Side-chain replacements in a minibinder against a DUF7507 domain

The target is a DUF7507 domain-containing protein from Algoriphagus halophilus. The site spans several beta strands and their neighboring loops, where acidic side chains lie among small polar and hydrophobic ones.

Target sequence: MADSETITVVKDASIEIVKSATPSTYNAAGDAITYTFDVSNTGNVTLTDVTVSDPLSGLSAITPGPVTLAPGENQVFTATYTITQSDMDAGQVDNTATATGNDPDDVEVSDTDSETITVVKDASIEIVKSATPSTYNAAGDVITCTPSM

The binder has 84 residues, with two helices joined by a loop.

Starting sequence: QSAREQMLQSLRRLLRKRQKILARYIRRNVDRYRRQRRQGSGSRSRSKARRLIRAMVAQALKIIAKMLQTIRLIILMIRILEAA

All structures and effects on binding described here come from computer modelling, and none has been measured. Each mutant is made from the best design so far, the incumbent, and compared with it. Replacements are always in the binder, and target residues are labelled as such.

1. K17I and R32Y remove two positive charges from helix 1. K17 forms salt bridges with target D113 and E115 and hydrogen bonds to the backbone of target K19 and S114, while R32 pairs with target D12 and rests against target N44. The mutant is computed to be strongly unfavorable and is dropped. It cannot be placed reliably, so its contacts are unknown. Isoleucine cannot reproduce lysine's polar bonds, which is a plausible cause, though R32Y may contribute.

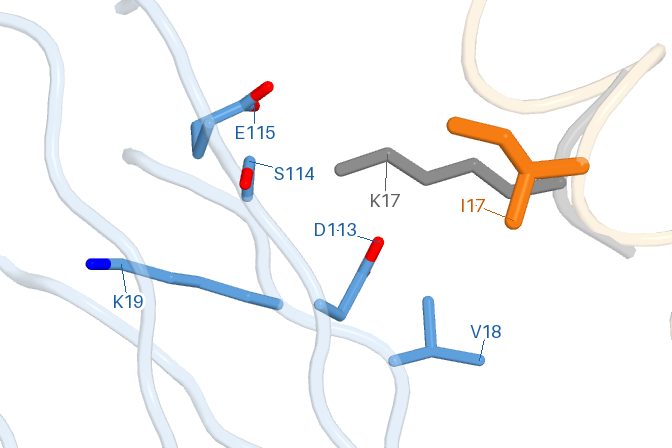
K17I is shown on the earlier design's pose near target K19, D113, S114 and E115, with the old side chain gray, the new one orange and target residues blue. These views use one predicted model apiece and draw its polar contacts as dashes; the description keeps to bonds found in a majority of the models.

2. S2I and K20R in helix 1 come with S45N in the loop and A49L in helix 2. S2 grazes target V120, K20 has no stable partner, S45 brushes target S4 and I7, and A49 just reaches target I7. This combination is computed to be favorable and becomes the incumbent. The pose shifts and L49 settles against target I7, while I2 and N45 make only light contacts and R20 still has no partner. Better hydrophobic coverage may help, but no replacement can be credited alone.

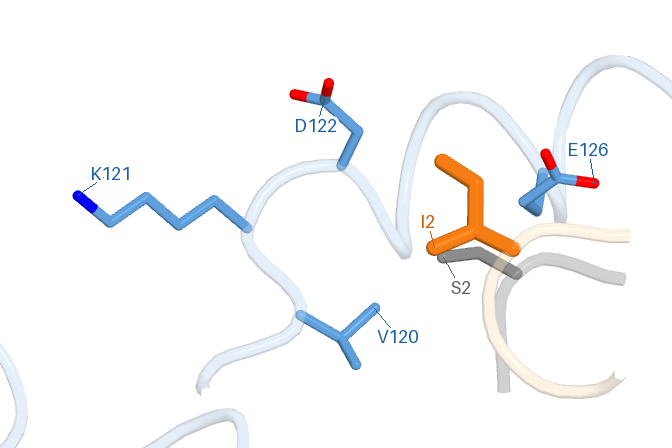
S2I is shown beside target V120, K121, D122 and E126.

3. K48Q and L52I alter helix 2, where K48 lies against target I7 and hydrogen bonds to its backbone, and L52 covers target I7, T8 and V9. The computed effect is neutral, so the incumbent stays. Q48 keeps the backbone bond, and I52 still meets target I7 and V9. An amide can donate a hydrogen bond much as lysine does, which probably makes the charge dispensable here.

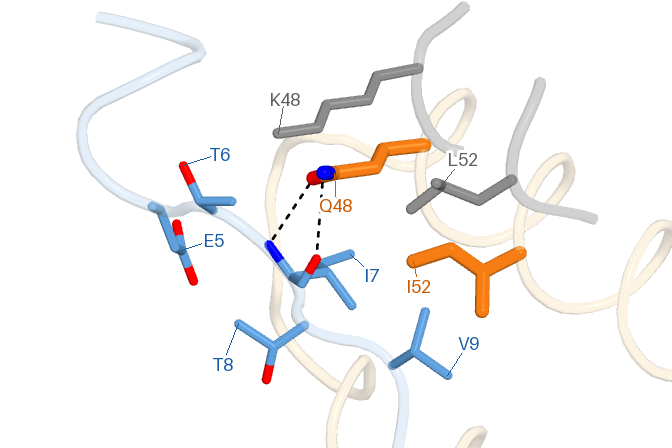
K48Q and L52I appear with target I7, T8 and V9.

4. K17N and R28K change two basic residues on helix 1. K17 bridges target D113 and E115 and bonds to the nearby backbone. R28 pairs with target D12 and hydrogen bonds to target S14 and the backbone of target A13. The pair is computed to be highly unfavorable and is discarded. No dependable binding mode emerges. Asparagine is probably too short to replace K17 and lacks its charge, while lysine offers fewer hydrogen bond donors than R28, so either could be responsible.

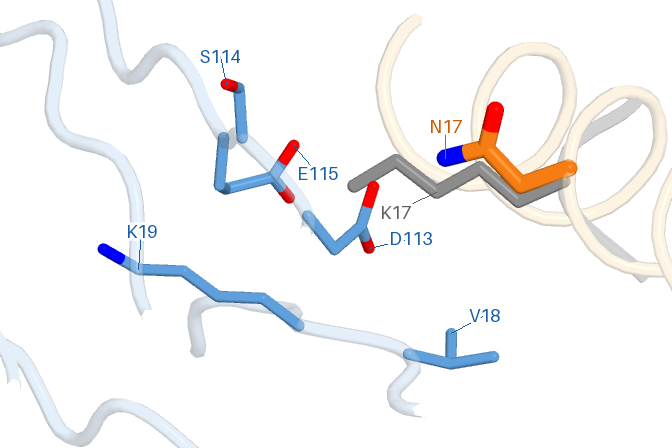
K17N is overlaid on the earlier design's pose, near target K19, D113, S114 and E115.

5. M7E and I21V also sit on helix 1. M7 has no persistent target contact, and I21 leans on target E16. Together they are computed to be favorable, and both pass into the new incumbent. E7 gains a hydrogen bond to target S24 and V21 still meets target E16, although R28 loses its bond to the backbone of target A13. The gain could reflect the carboxylate's pairing with a hydroxyl, an easier fit for the smaller valine, or both.

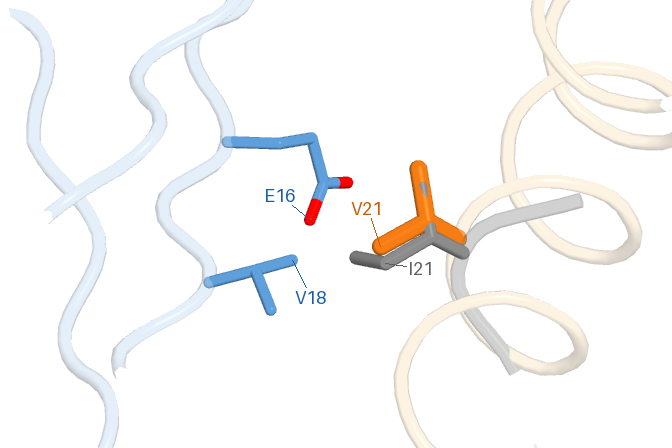
I21V is shown next to target E16 and V18.

6. E7M, V21I, N45S and L49A restore four starting residues. In the incumbent, E7 bonds to target S24, V21 contacts target E16, and both N45 and L49 now only skim target I7. The reversion is computed to be strongly unfavorable and is not kept. The bond to target S24 disappears, I21 reaches target V18 as well as E16, and S45 and A49 remain marginal. Some packing is even gained elsewhere, so the contacts do not readily explain so large a loss.

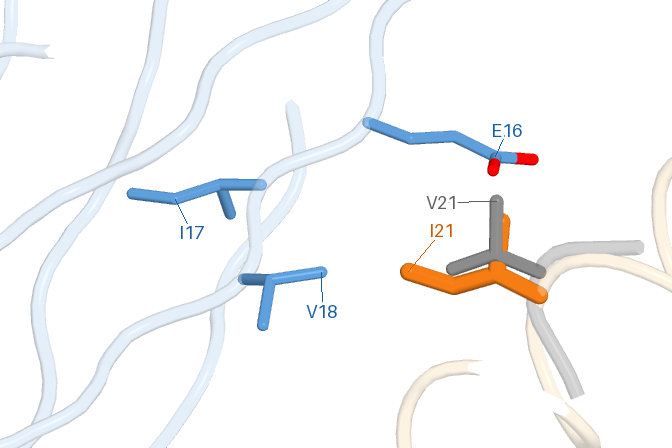
V21I appears alongside target E16, I17 and V18.

7. R18A and R32W replace two arginines on helix 1. R18 lies over target V18 and forms a salt bridge with target D38, while R32 rests on target D12 and N44. The result is computed to be unfavorable, leaving the incumbent in place. In a shifted pose, A18 has no lasting contact, and W32 lies against target V10 and bonds to its backbone. The new contacts probably fail to compensate for removing positive charge beside two target aspartates.

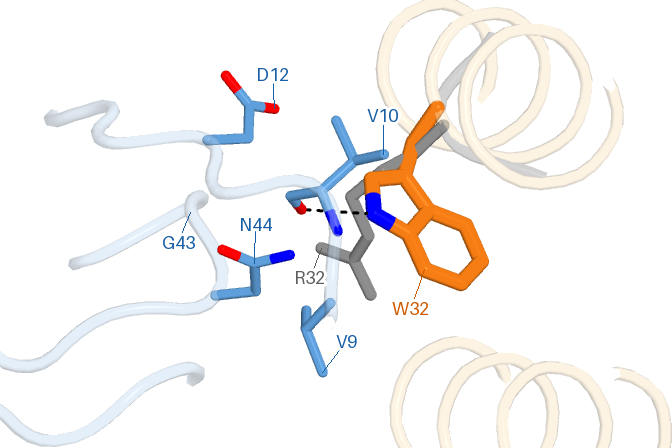
R32W is shown among target V10, D12 and N44.

8. S43I changes a loop residue that contacts target I7, and I63N changes a helix 2 residue lying on target G72. Predicted binding is essentially unchanged, and neither is carried forward. The pose shifts, with I43 still against target I7, N63 only grazing target G72, and R32 losing its packing against target D12. Close contact at position 63 seems unnecessary, unless the replacements offset each other.

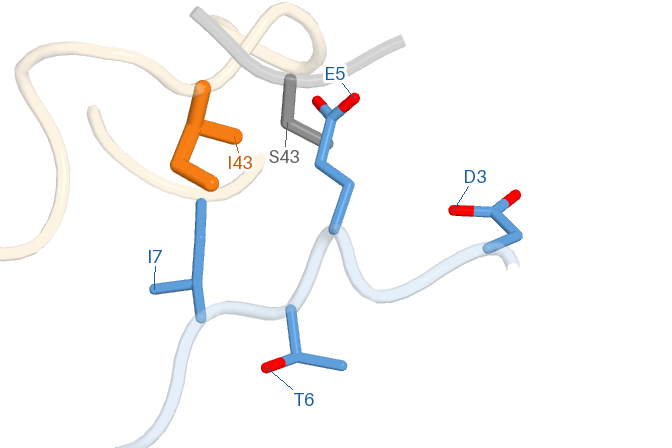
S43I is shown near target D3, E5, T6 and I7.

9. R35Q and K48Q remove a charge from each helix. R35 rests on target V10, and K48 contacts target I7 and bonds to its backbone. This mutant is computed to be neutral, so the incumbent holds. Both glutamines keep the packing, Q48 lacks the backbone bond this time, and R32 gains contact with target V10. Since the partners are hydrophobic, the side chains' carbon stems may matter more than their charges.

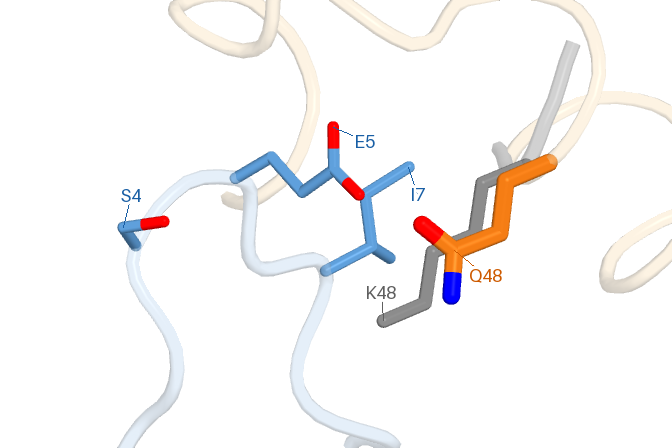
K48Q appears beside target S4, E5 and I7.

10. S43I is now paired with Q69A in helix 2. S43 contacts target I7, whereas Q69 has no regular partner on the target. The calculation finds little difference, and the incumbent remains. I43 touches target E5 and I7, the backbone of binder R44 bonds to target E5, and A69 stays out of contact. These additions may be worth little because the loop and the target's N-terminal stretch are likely to be flexible.

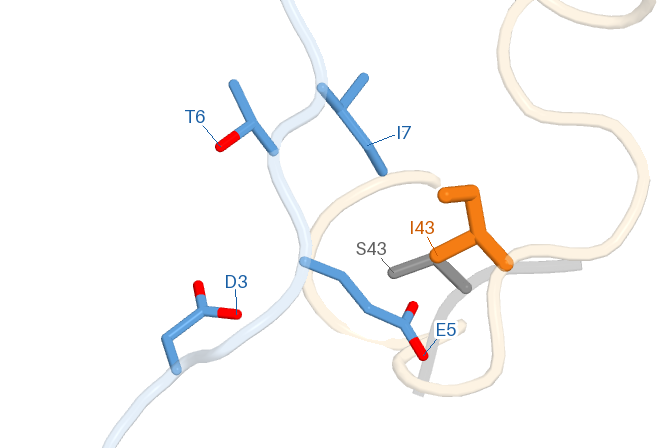
S43I is drawn with target D3, E5, T6 and I7.

11. R18Q and L52P affect one helix each. R18 covers target V18 and pairs with target D38, while L52 now only brushes target I7, T8 and V9. The computed effect is severely unfavorable, and the mutant is set aside. Q18 loses the salt bridge and retains only faint contact, and P52 has no stable contact. The lost charge pair may be costly, but proline also tends to disrupt helices, and the two effects cannot be separated.

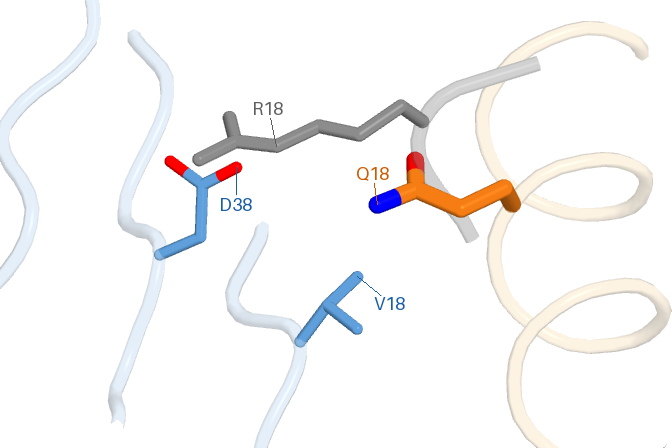
R18Q is shown with target V18 and D38.

12. I2S, E7M, G42R and L52I span both helices and the loop. I2 now sits against target V120, E7 bonds to target S24, G42 has no consistent contact, and L52 skims target I7, T8 and V9. The set is computed to be about neutral and is not adopted. S2 loosens on target V120 and M7 loses the hydrogen bond, while R42 grazes target S4 and I52 meets target V9. Unless the gains mask a loss, neither I2 nor E7 is essential, so E7M alone is unlikely to explain mutant 6.

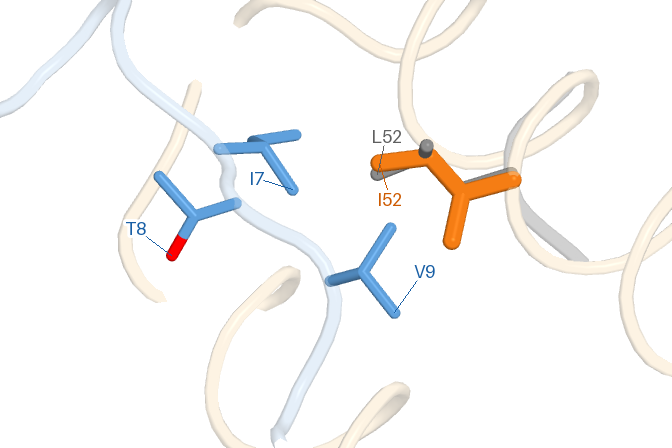
L52I appears next to target I7, T8 and V9.

13. E7K, S10V and Q36D on helix 1 accompany K66M on helix 2. E7 bonds to target S24, and S10 lightly touches target S24 and E115. Q36 hydrogen bonds to the backbone of target T8 and V10, and K66 to target N74 and the backbone of target G72. This mutant is computed to be very unfavorable and is dropped. Its placement is too uncertain to assign contacts. Aspartate and methionine side chains cannot donate the hydrogen bonds that Q36 and K66 can, which is one possible explanation among several.

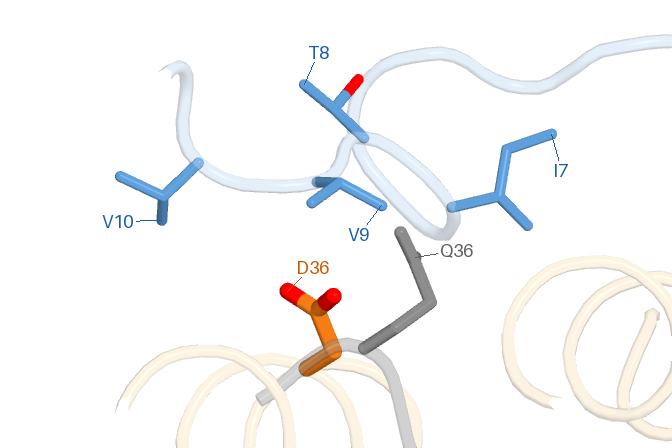
Q36D is shown near target I7, T8, V9 and V10.

14. E7L and V21W replace the helix 1 residues that bond to target S24 and contact target E16, respectively. The incumbent stays, as the pair is computed to be strongly unfavorable. L7 makes no lasting contact, while W21 hydrogen bonds to target E16 and spreads over target S40 and T42. The pose shifts, costing R28 its packing against target D12 and K66 its bond to target G72. The bulky indole may gain local contacts by displacing the rest of the binder.

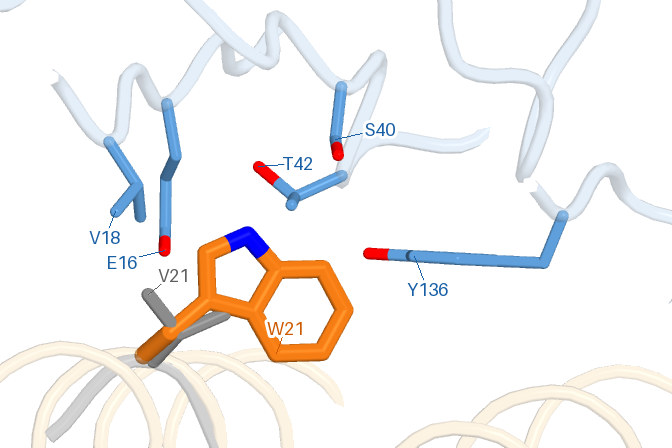
V21W is shown near target E16, V18, S40 and T42, with the old binder laid onto the new pose.

15. R32D and R35N alter neighboring turns of helix 1, where R32 lies against target D12 and N44 and R35 against target V10. The change is computed to be unfavorable and is not retained. D32 puts a negative charge close to target D12, while N35 still meets target V10. Q39 also loses its bond to the backbone of target T8, and S43 its packing against target I7. Charge repulsion is the likelier cause, since mutant 9 tolerates an uncharged residue at position 35.

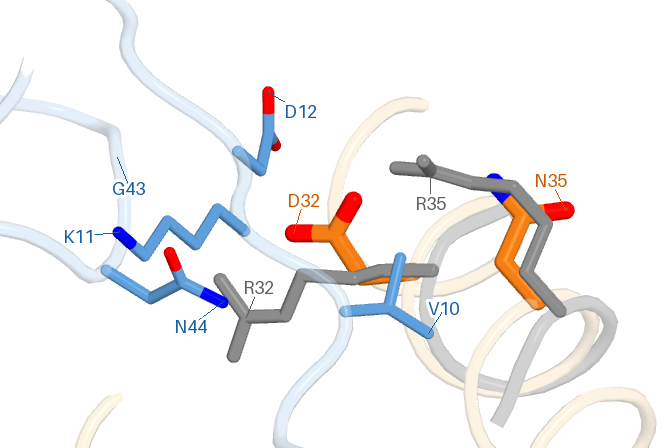
R32D and R35N appear with target V10, D12 and N44.

16. R32T on helix 1 joins I63S, K66Q and M67N on helix 2. R32 contacts target D12 and N44, I63 covers target G72, K66 bonds to target G72 and N74, and M67 just reaches target T42. These replacements are computed to be unfavorable, and the incumbent stands. T32 touches target V10 and hydrogen bonds to target D12, but R28 loses its packing there. S63 and Q66 only graze target G72, and N67 has no stable contact. A looser helix 2 and the reduced positive charge could both contribute.

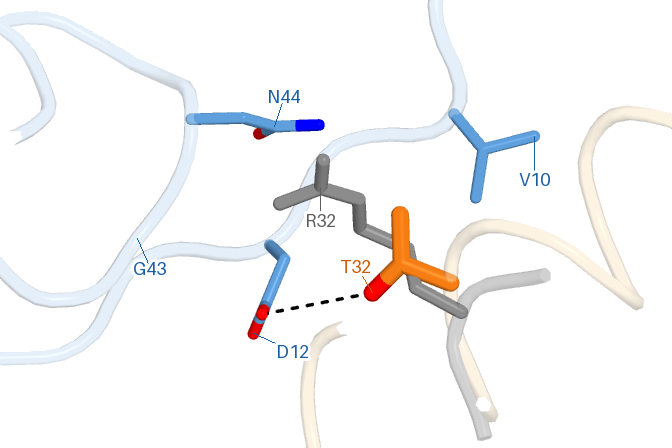
R32T is shown among target V10, D12, G43 and N44.

The best design overall is mutant 5, which carries S2I, M7E, K20R, I21V, S45N and A49L. Its binding is computed to be far more favorable than that of the starting design, and its interface is predicted with confidence.

Final sequence: QIAREQELQSLRRLLRKRQRVLARYIRRNVDRYRRQRRQGSGSRNRSKLRRLIRAMVAQALKIIAKMLQTIRLIILMIRILEAA

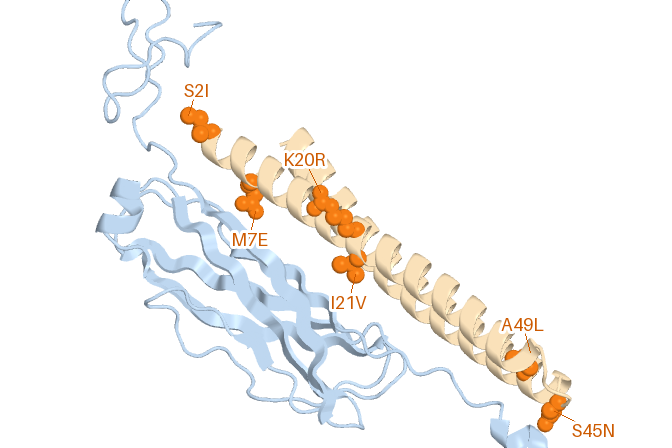
The final complex is shown with the target pale blue, the binder pale orange and the side chains that differ from the start as orange spheres.

Against this target, the predictions favor a helix 1 that presents long basic side chains to the acidic surface. R13 and K17 meet target E115, K17 also meets target D113, R18 meets target D38, R24 meets target E16, and R28 and R32 lie at target D12. Every mutant that replaces K17, R18, R28 or R32 is computed to be unfavorable, although none tests a position alone, and R13 and R24 are untested. Hydrogen bond donors also appear worth keeping at Q36, against the backbone of target T8 and V10, and at K66, against target G72 and N74.

The favored design has a compact valine at binder position 21, leucine at 49 near target I7, and glutamate at 7, although methionine is tolerated there in one combination. Binder positions 35, 43, 48 and 63 accept some change with little predicted effect, and 52 accepts isoleucine. The predictions argue against stripping the central positive charges, placing an acid at 32 or 36, crowding 21 with a large aromatic, or putting proline into helix 2.